# Mutating a nanobody against a Kazal domain protein

The target is a Kazal domain protein from a Flavobacteriaceae bacterium, possibly one domain of a longer chain. Its site combines loops, rich in charged residues, with short stretches of strand.

Target sequence: MLVSPALLMGCTANKVIEDPCLGPAKNTPCTKEYRPVCGCDNKTYSNDCTAAAAGVKSWSPGACDEE

Starting nanobody (VHH): QVQLQESGGGLVAAGGSLRLSCAASGNTSNIHIMGWYRQAPGKERELVASITSPGFTYYADSVKGRFTISRDNAKNTVYLAMASLKPEDTAVYYCAARELVRDSSGRRVLGPYRYWGQGTQVTVSS

Co-folded model of the target and the binder:
Amino acid sequence: MLVSPALLMGCTANKVIEDPCLGPAKNTPCTKEYRPVCGCDNKTYSNDCTAAAAGVKSWSPGACDEE
Amino acid sequence: QVQLQESGGGLVAAGGSLRLSCAASGNTSNIHIMGWYRQAPGKERELVASITSPGFTYYADSVKGRFTISRDNAKNTVYLAMASLKPEDTAVYYCAARELVRDSSGRRVLGPYRYWGQGTQVTVSS
Repeated sequence: MLVSPALLMGCTANKVIEDPCLGPAKNTPCTKEYRPVCGCDNKTYSNDCTAAAAGVKSWSPGACDEE
Repeated sequence: QVQLQESGGGLVAAGGSLRLSCAASGNTSNIHIMGWYRQAPGKERELVASITSPGFTYYADSVKGRFTISRDNAKNTVYLAMASLKPEDTAVYYCAARELVRDSSGRRVLGPYRYWGQGTQVTVSS
């Protein structure tokens, strides 16, 4: 079993390797318009603005298949 | 349980091009997002680009317009085409991948583990 380099051993303070899908959440105000997208995290967001505000880096149009 | 193997690194003159490859092997059926990171000496490892299994991409601002990520799902391989290379692009480039897993309610969500390759050196000379 390989130990991921993303599991920092405490040698460098507070550095987090950026996730390929989820970045920092933002306080962007969004409309309540429902135009769903499926985020790279496989969650359905109500619109692209809400996906971006959650820190999602990419998405596809439409709800995720299981939702 | 997933192994990632990078290839294609090397020495290239500024303005030149390279194409990196990352082949995934093992239990690859649930791999969803793959990406490239890089780490220059004395710097943090940073995300360069990522691509989802359906093909939706992300690029860091520093590489937009110069780098292209692509994916061959049949070969479980992701590529990074790097053009207009600058000395600032000099780094070890790492491939990474994350799976979808089912949670307790049966929803497919990003799993907790991130797989890494060993890295391939890219050196851009001026």

Numbering is sequential along each chain, not an antibody scheme. The binder's framework and CDR loops meet three main target segments: K15 to C21, C40 to N42, and K57 to P61. All structures and outcomes here are computed, not observed. Each design mutates the running best, initially the starting nanobody. Mutations always belong to the binder, and the residues they contact to the target.

1. R108I and R114Y replace two CDR3 arginines: R108 makes a backbone hydrogen bond to N42, and R114 a salt bridge with D19. According to the prediction, the pair makes the binder far worse at holding the target. No reliable pose emerges. Losing positive charge beside an acidic loop may contribute.

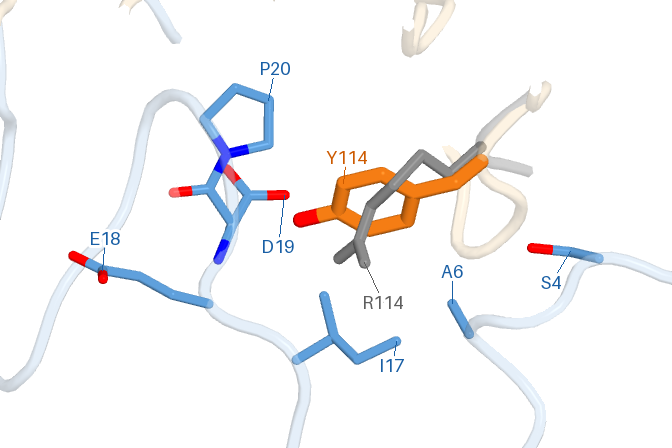
R114Y is overlaid on the earlier pose, with the old side chain gray, the new one orange, and target residues including I17 to P20 blue. Throughout, dashed lines are the polar contacts of just the one model drawn; the text counts only contacts that most of the models share.

2. R108W and L110F put aromatic rings where R108 bonds to N42 and L110 rests against C21 and D41. Upon these mutations, the complex is predicted to form far less readily. Its geometry is uncertain, but the rings may be too bulky here.

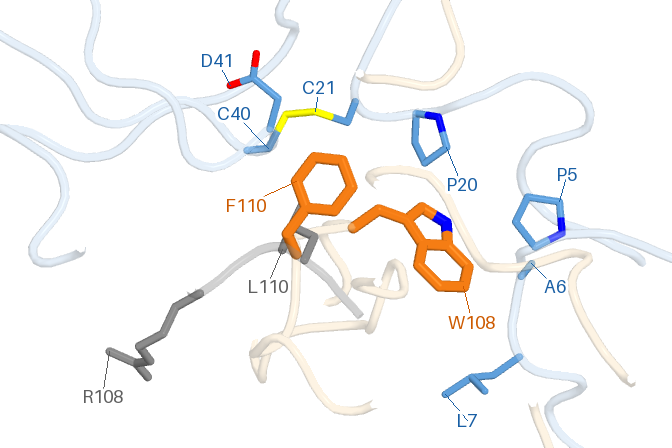
L110F and R108W appear with target residues including C21, C40 and D41.

3. R98K and R102G alter CDR3, where R98 pairs with D19 and lies against P20, while R102 has no lasting target contact. Per the run, the combination appears to compromise predicted binding severely. The binder cannot be placed confidently. Glycine might loosen the loop, though either mutation could be responsible.

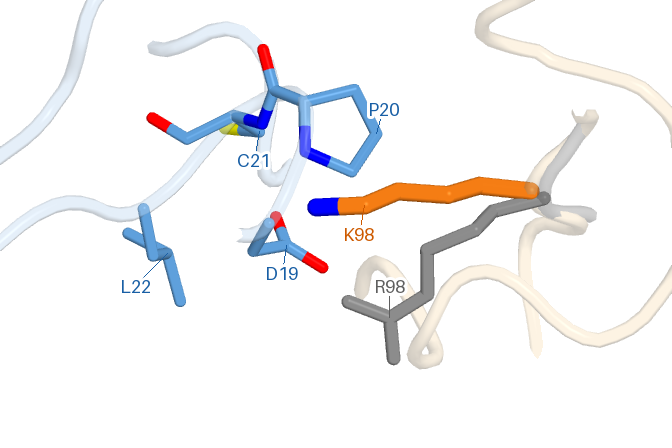
R98K is overlaid on the earlier pose near target D19 and P20.

4. S50M, F56V and R108K come together. S50 touches P20 and hydrogen-bonds to its backbone, F56 covers W59, S60 and P61, and R108 bonds to N42. In this variant, modelled recognition of the target is far better, and it becomes the running best. M50 reaches P20 and C40, V56 sits against S58, W59 and S60, and K108 keeps the backbone bond. Binder T57 gains a backbone hydrogen bond to S58, while binder I33, Y37 and L47 lose packing against C21, E18 and K57, respectively. Methionine may fill a nonpolar gap and valine let CDR2 settle closer, but no mutation is tested alone.

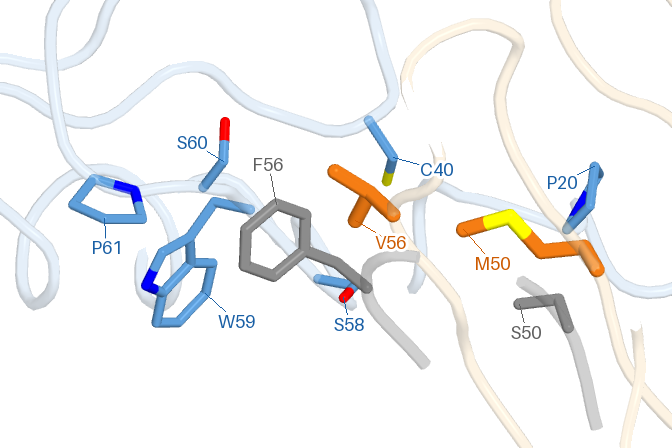
F56V and S50M appear with target P20, C40 and S58 to P61.

5. I33K, Y58K and R98N change I33, which touches P20, Y58, which leans on target K57, and R98, the partner of D19. Looking at this trio, the computed binding verdict is strongly unfavorable. There is no dependable pose. Plausibly, losing the salt bridge and placing lysines near proline and another lysine are both costly.

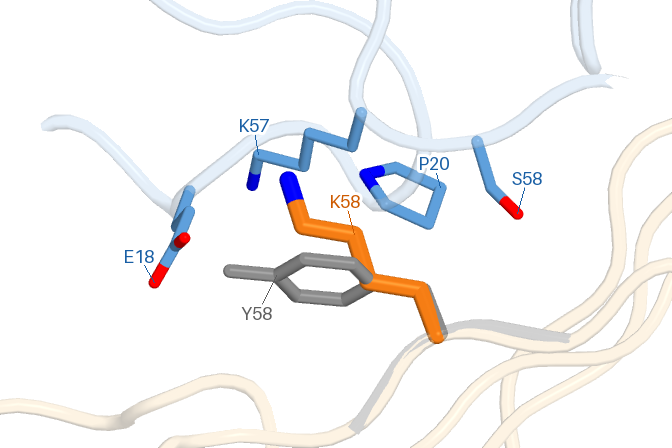
Y58K is overlaid on the earlier pose near target K57 and S58.

6. V56Y, L100F and R107Y introduce rings where V56 meets S58 to S60, L100 meets N42, and R107 grazes K43. According to the prediction, they make the binder much worse at holding the target. Crowding is possible, though no trustworthy structure shows it.

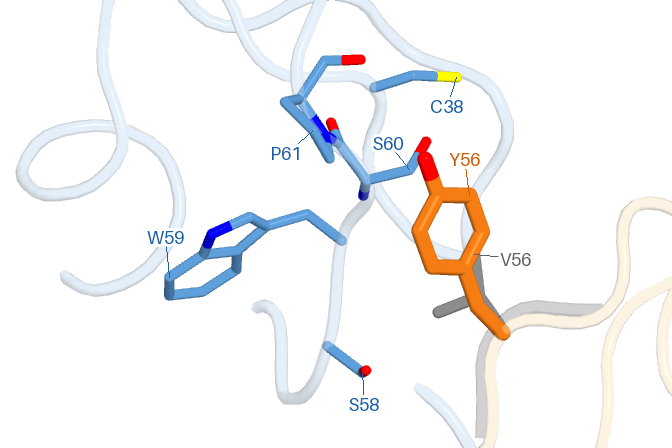
V56Y is overlaid on the earlier pose beside target S58 to P61.

7. I33W and R114F replace I33, against P20, and R114, which now only brushes I17 to P20. Upon these mutations, the modelled complex forms far less readily. Both rings contact P20, and new contacts appear with K15, D41 and K43. However, binder M50 leaves P20, L47 leaves E18, and H32 loses its hydrogen bond to the C40 backbone. The rings may displace better-fitting neighbours.

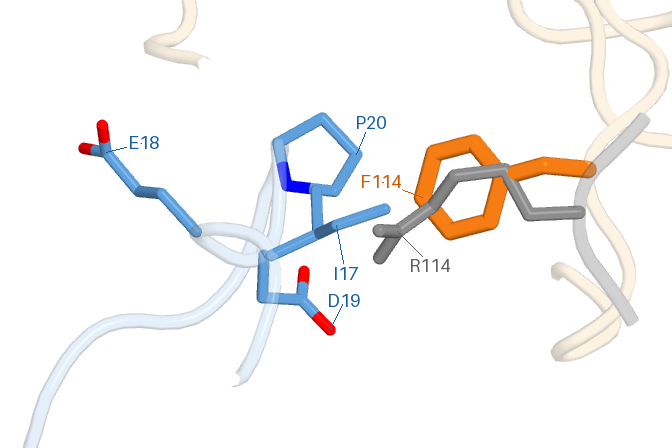
R114F appears with target I17 to P20.

8. T57L and R98G alter T57, backbone-bonded to S58, and R98, which engages D19 and P20. Per the run, the pair appears to weaken predicted binding greatly. No pose is convincing. Glycine cannot replace the salt bridge, a likely cost.

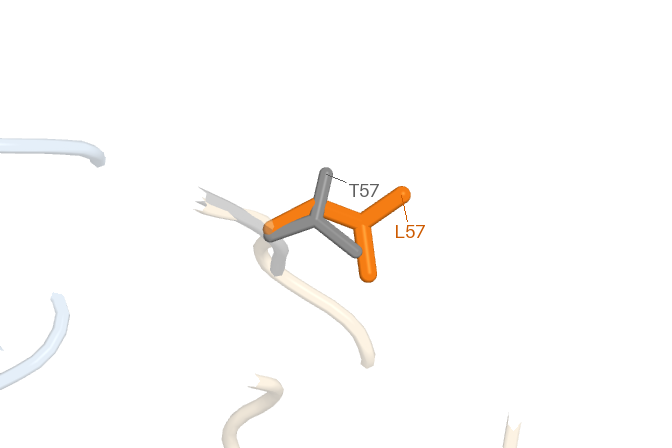
T57L is overlaid on the earlier pose, with no target residue close enough to draw.

9. T57K and L100I change the residues contacting target S58 and N42, respectively. In this variant, predicted recognition is far poorer. With the pose unresolved, contacts offer no explanation.

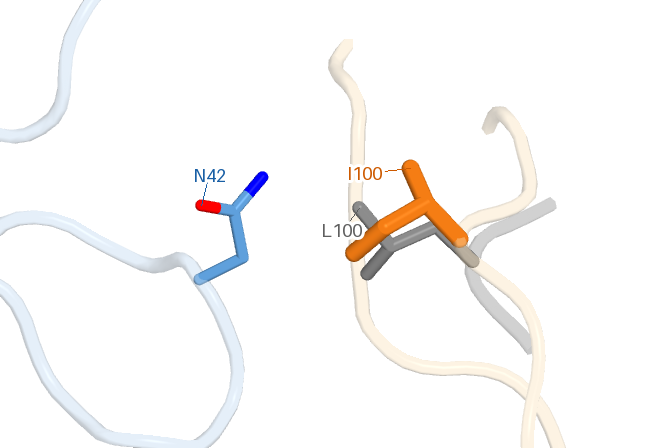
L100I appears with target N42.

10. I33L, Y58D and R114I affect packing on P20, packing on K57, and light contact with I17 to P20, respectively. Looking at these mutations, the computed binding verdict is heavily unfavorable. L33 and D58 only skim their old partners and nearby residues, while I114 grazes M9. Aspartate forms no salt bridge with target K57, suggesting that tyrosine's broad surface suits this spot better than a short acid.

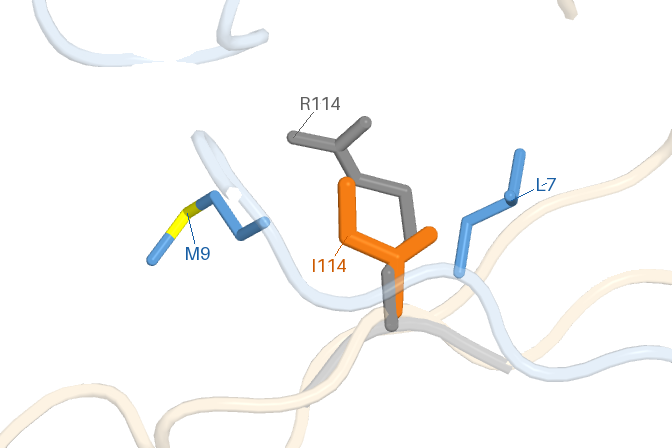
R114I appears near target L7 and M9, with the old binder overlaid on the new pose.

11. R98Y, R107I and K108Q remove positive charges from residues that pair with D19, brush K43 and bond to N42, respectively. According to the prediction, they leave the binder far worse at holding the target. Placement is uncertain, and leaving D19 without its partner is again a suspect.

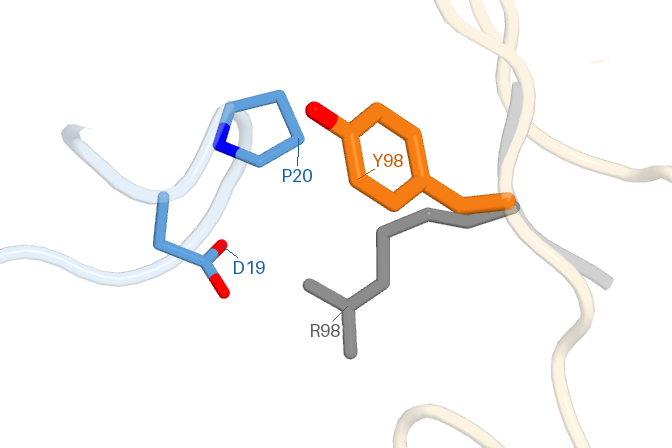
R98Y is overlaid on the earlier pose beside target D19 and P20.

12. V56I, Y58Q and R114K modify the CDR2 contacts along K57 to S60 and the faint CDR3 contact with I17 to P20. Upon these mutations, the complex is expected to form much less readily. No firm pose results. Two mutations are conservative, so losing the Y58 ring is a reasonable guess at the cause.

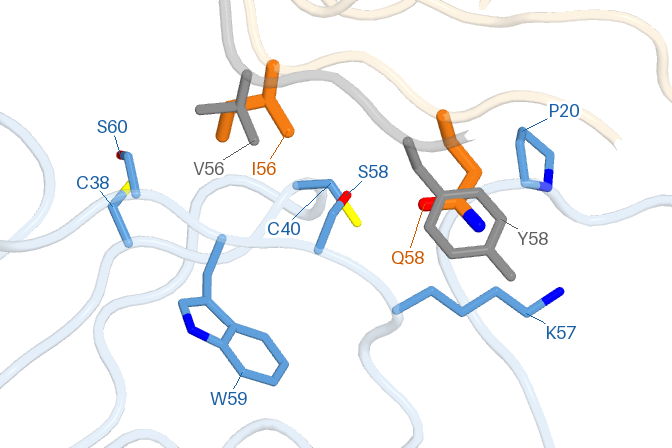
V56I and Y58Q appear with target residues including K57 to S60.

13. I33A, V109D and L110I change I33 on P20, V109 at the edge of D41 and K43, and L110 on C21 and D41. Per the run, they appear to compromise predicted binding badly. The pose is unreliable, but alanine may leave P20 uncovered and aspartate may repel D41.

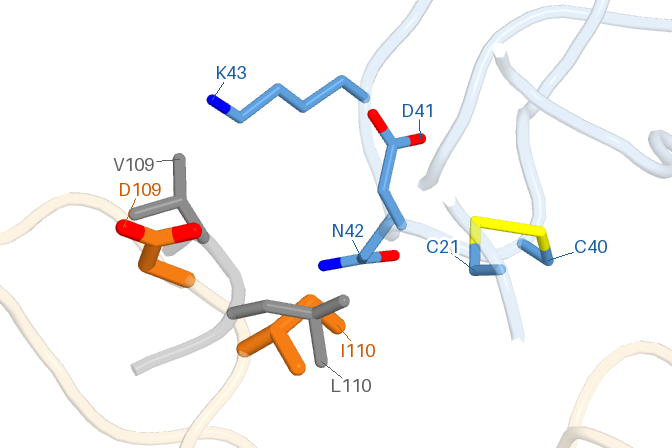
L110I and V109D appear with target C21 and C40 to K43.

14. Y58R, L100Q and L110V replace Y58 against K57, L100 against N42, and L110 against C21 and D41. In this variant, computed recognition is much poorer. No credible arrangement emerges. Repulsion between the new arginine and target K57 could contribute.

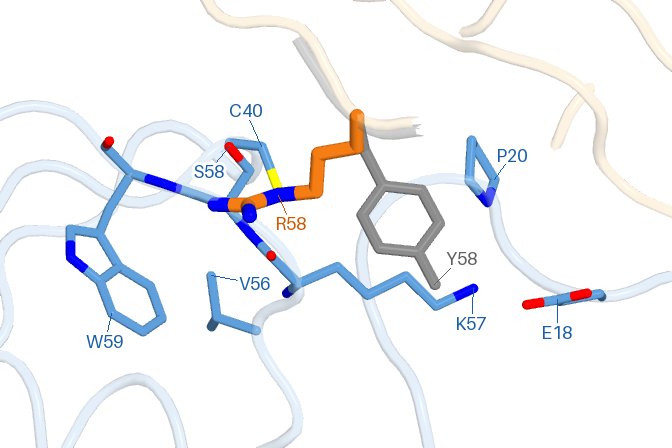
Y58R is overlaid on the earlier pose near target K57 and S58.

15. R98K and Y113H change R98, which engages D19 and P20, and Y113, which has no persistent target contact. Looking at this pair, the predicted binding verdict is favorable, and it becomes the running best. K98 preserves both interactions, and H113 still makes no stable contact. Binder L47 regains K57, V109 settles against K43, and L110 adds a backbone-to-backbone hydrogen bond with D41, suggesting that CDR3 seats differently. Since R98K also occurs in design 3, that loss may reflect R102G or the different surrounding sequence.

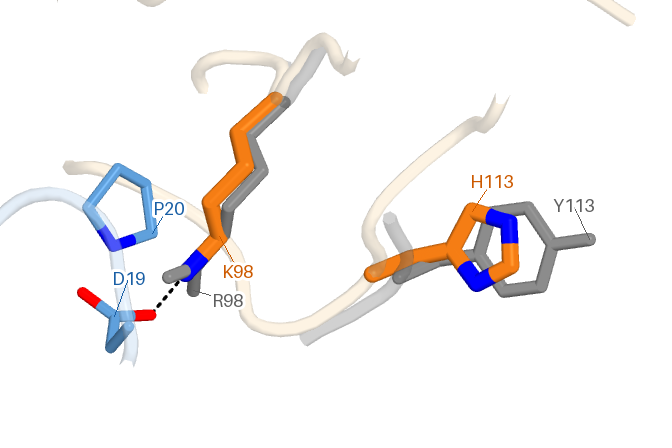
R98K and Y113H appear with target D19 and P20.

16. V109R and L110T put polar side chains where V109 meets K43 and L110 meets C21 and D41. According to the prediction, they make the binder about as good at holding the target, and the running best stays. R109 still lies against K43, and T110 loses C21 but keeps its packing and backbone bond with D41. That bond needs no particular side chain, which may explain the tolerance.

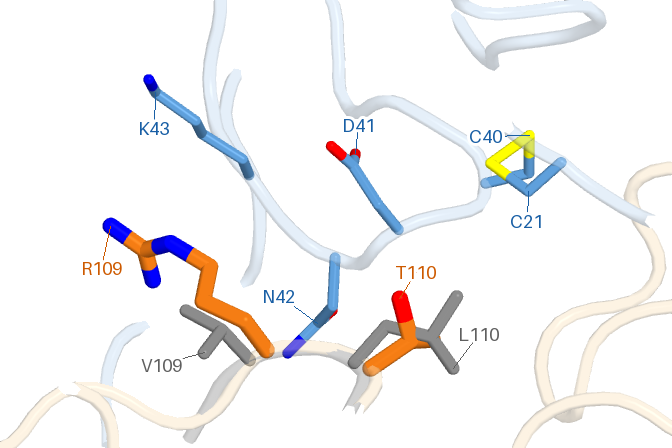
L110T and V109R appear with target C21 and C40 to K43.

17. V56I and R114Q replace V56, along S58 to S60, and R114, which now touches I17 and hydrogen-bonds to the I17 and E18 backbone. Upon these mutations, the modelled complex forms about as readily, so neither is kept. I56 adds contact with C40, Q114 merely grazes P20, and binder R45 loses I17. Gains and losses may cancel.

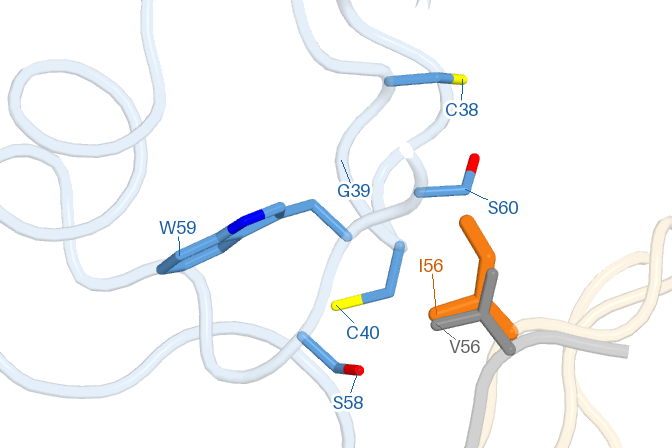
V56I appears with target C38 to C40 and S58 to S60.

The best overall is design 15, carrying S50M, F56V, R98K, R108K and Y113H. It is predicted to bind far better than the start, with a confidently modelled interface.

Final sequence: QVQLQESGGGLVAAGGSLRLSCAASGNTSNIHIMGWYRQAPGKERELVAMITSPGVTYYADSVKGRFTISRDNAKNTVYLAMASLKPEDTAVYYCAAKELVRDSSGRKVLGPHRYWGQGTQVTVSS

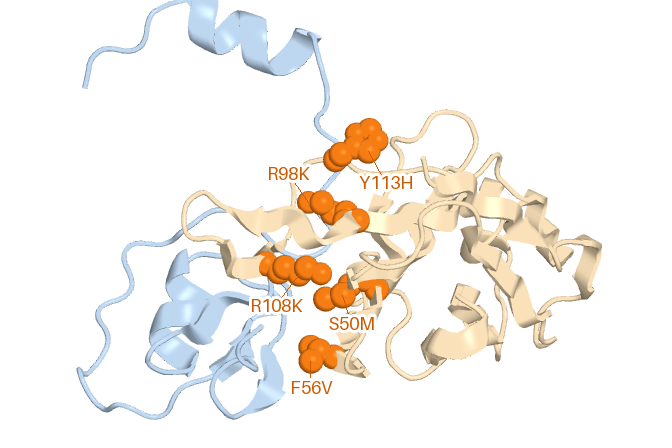
The whole final complex shows the target in pale blue and the binder in pale orange, with side chains that differ from the start as orange spheres.

The predictions favor a binder that surrounds target P20 with moderately sized nonpolar side chains, as I33, L47 and M50 do, and offers target D19 a lysine or arginine at position 98. Along target K57 to S60, they favor valine or isoleucine at binder position 56, a backbone bond from T57, and tyrosine at 58. Binder H32 and Y37 hydrogen-bond to the target backbone, while Y37, R45 and W116 cover target I17.

Against target D41 to K43, the favored CDR3 keeps L100 and backbone bonds from positions 108 and 110, with some side-chain freedom at 109, 110 and, elsewhere, 114. The predictions disfavor designs that neutralize position 98, replace I33 or Y58, or add aromatic rings at 100, 108, 110 or 114. Because every design combines mutations, these preferences are inferred from groups rather than established for single residues.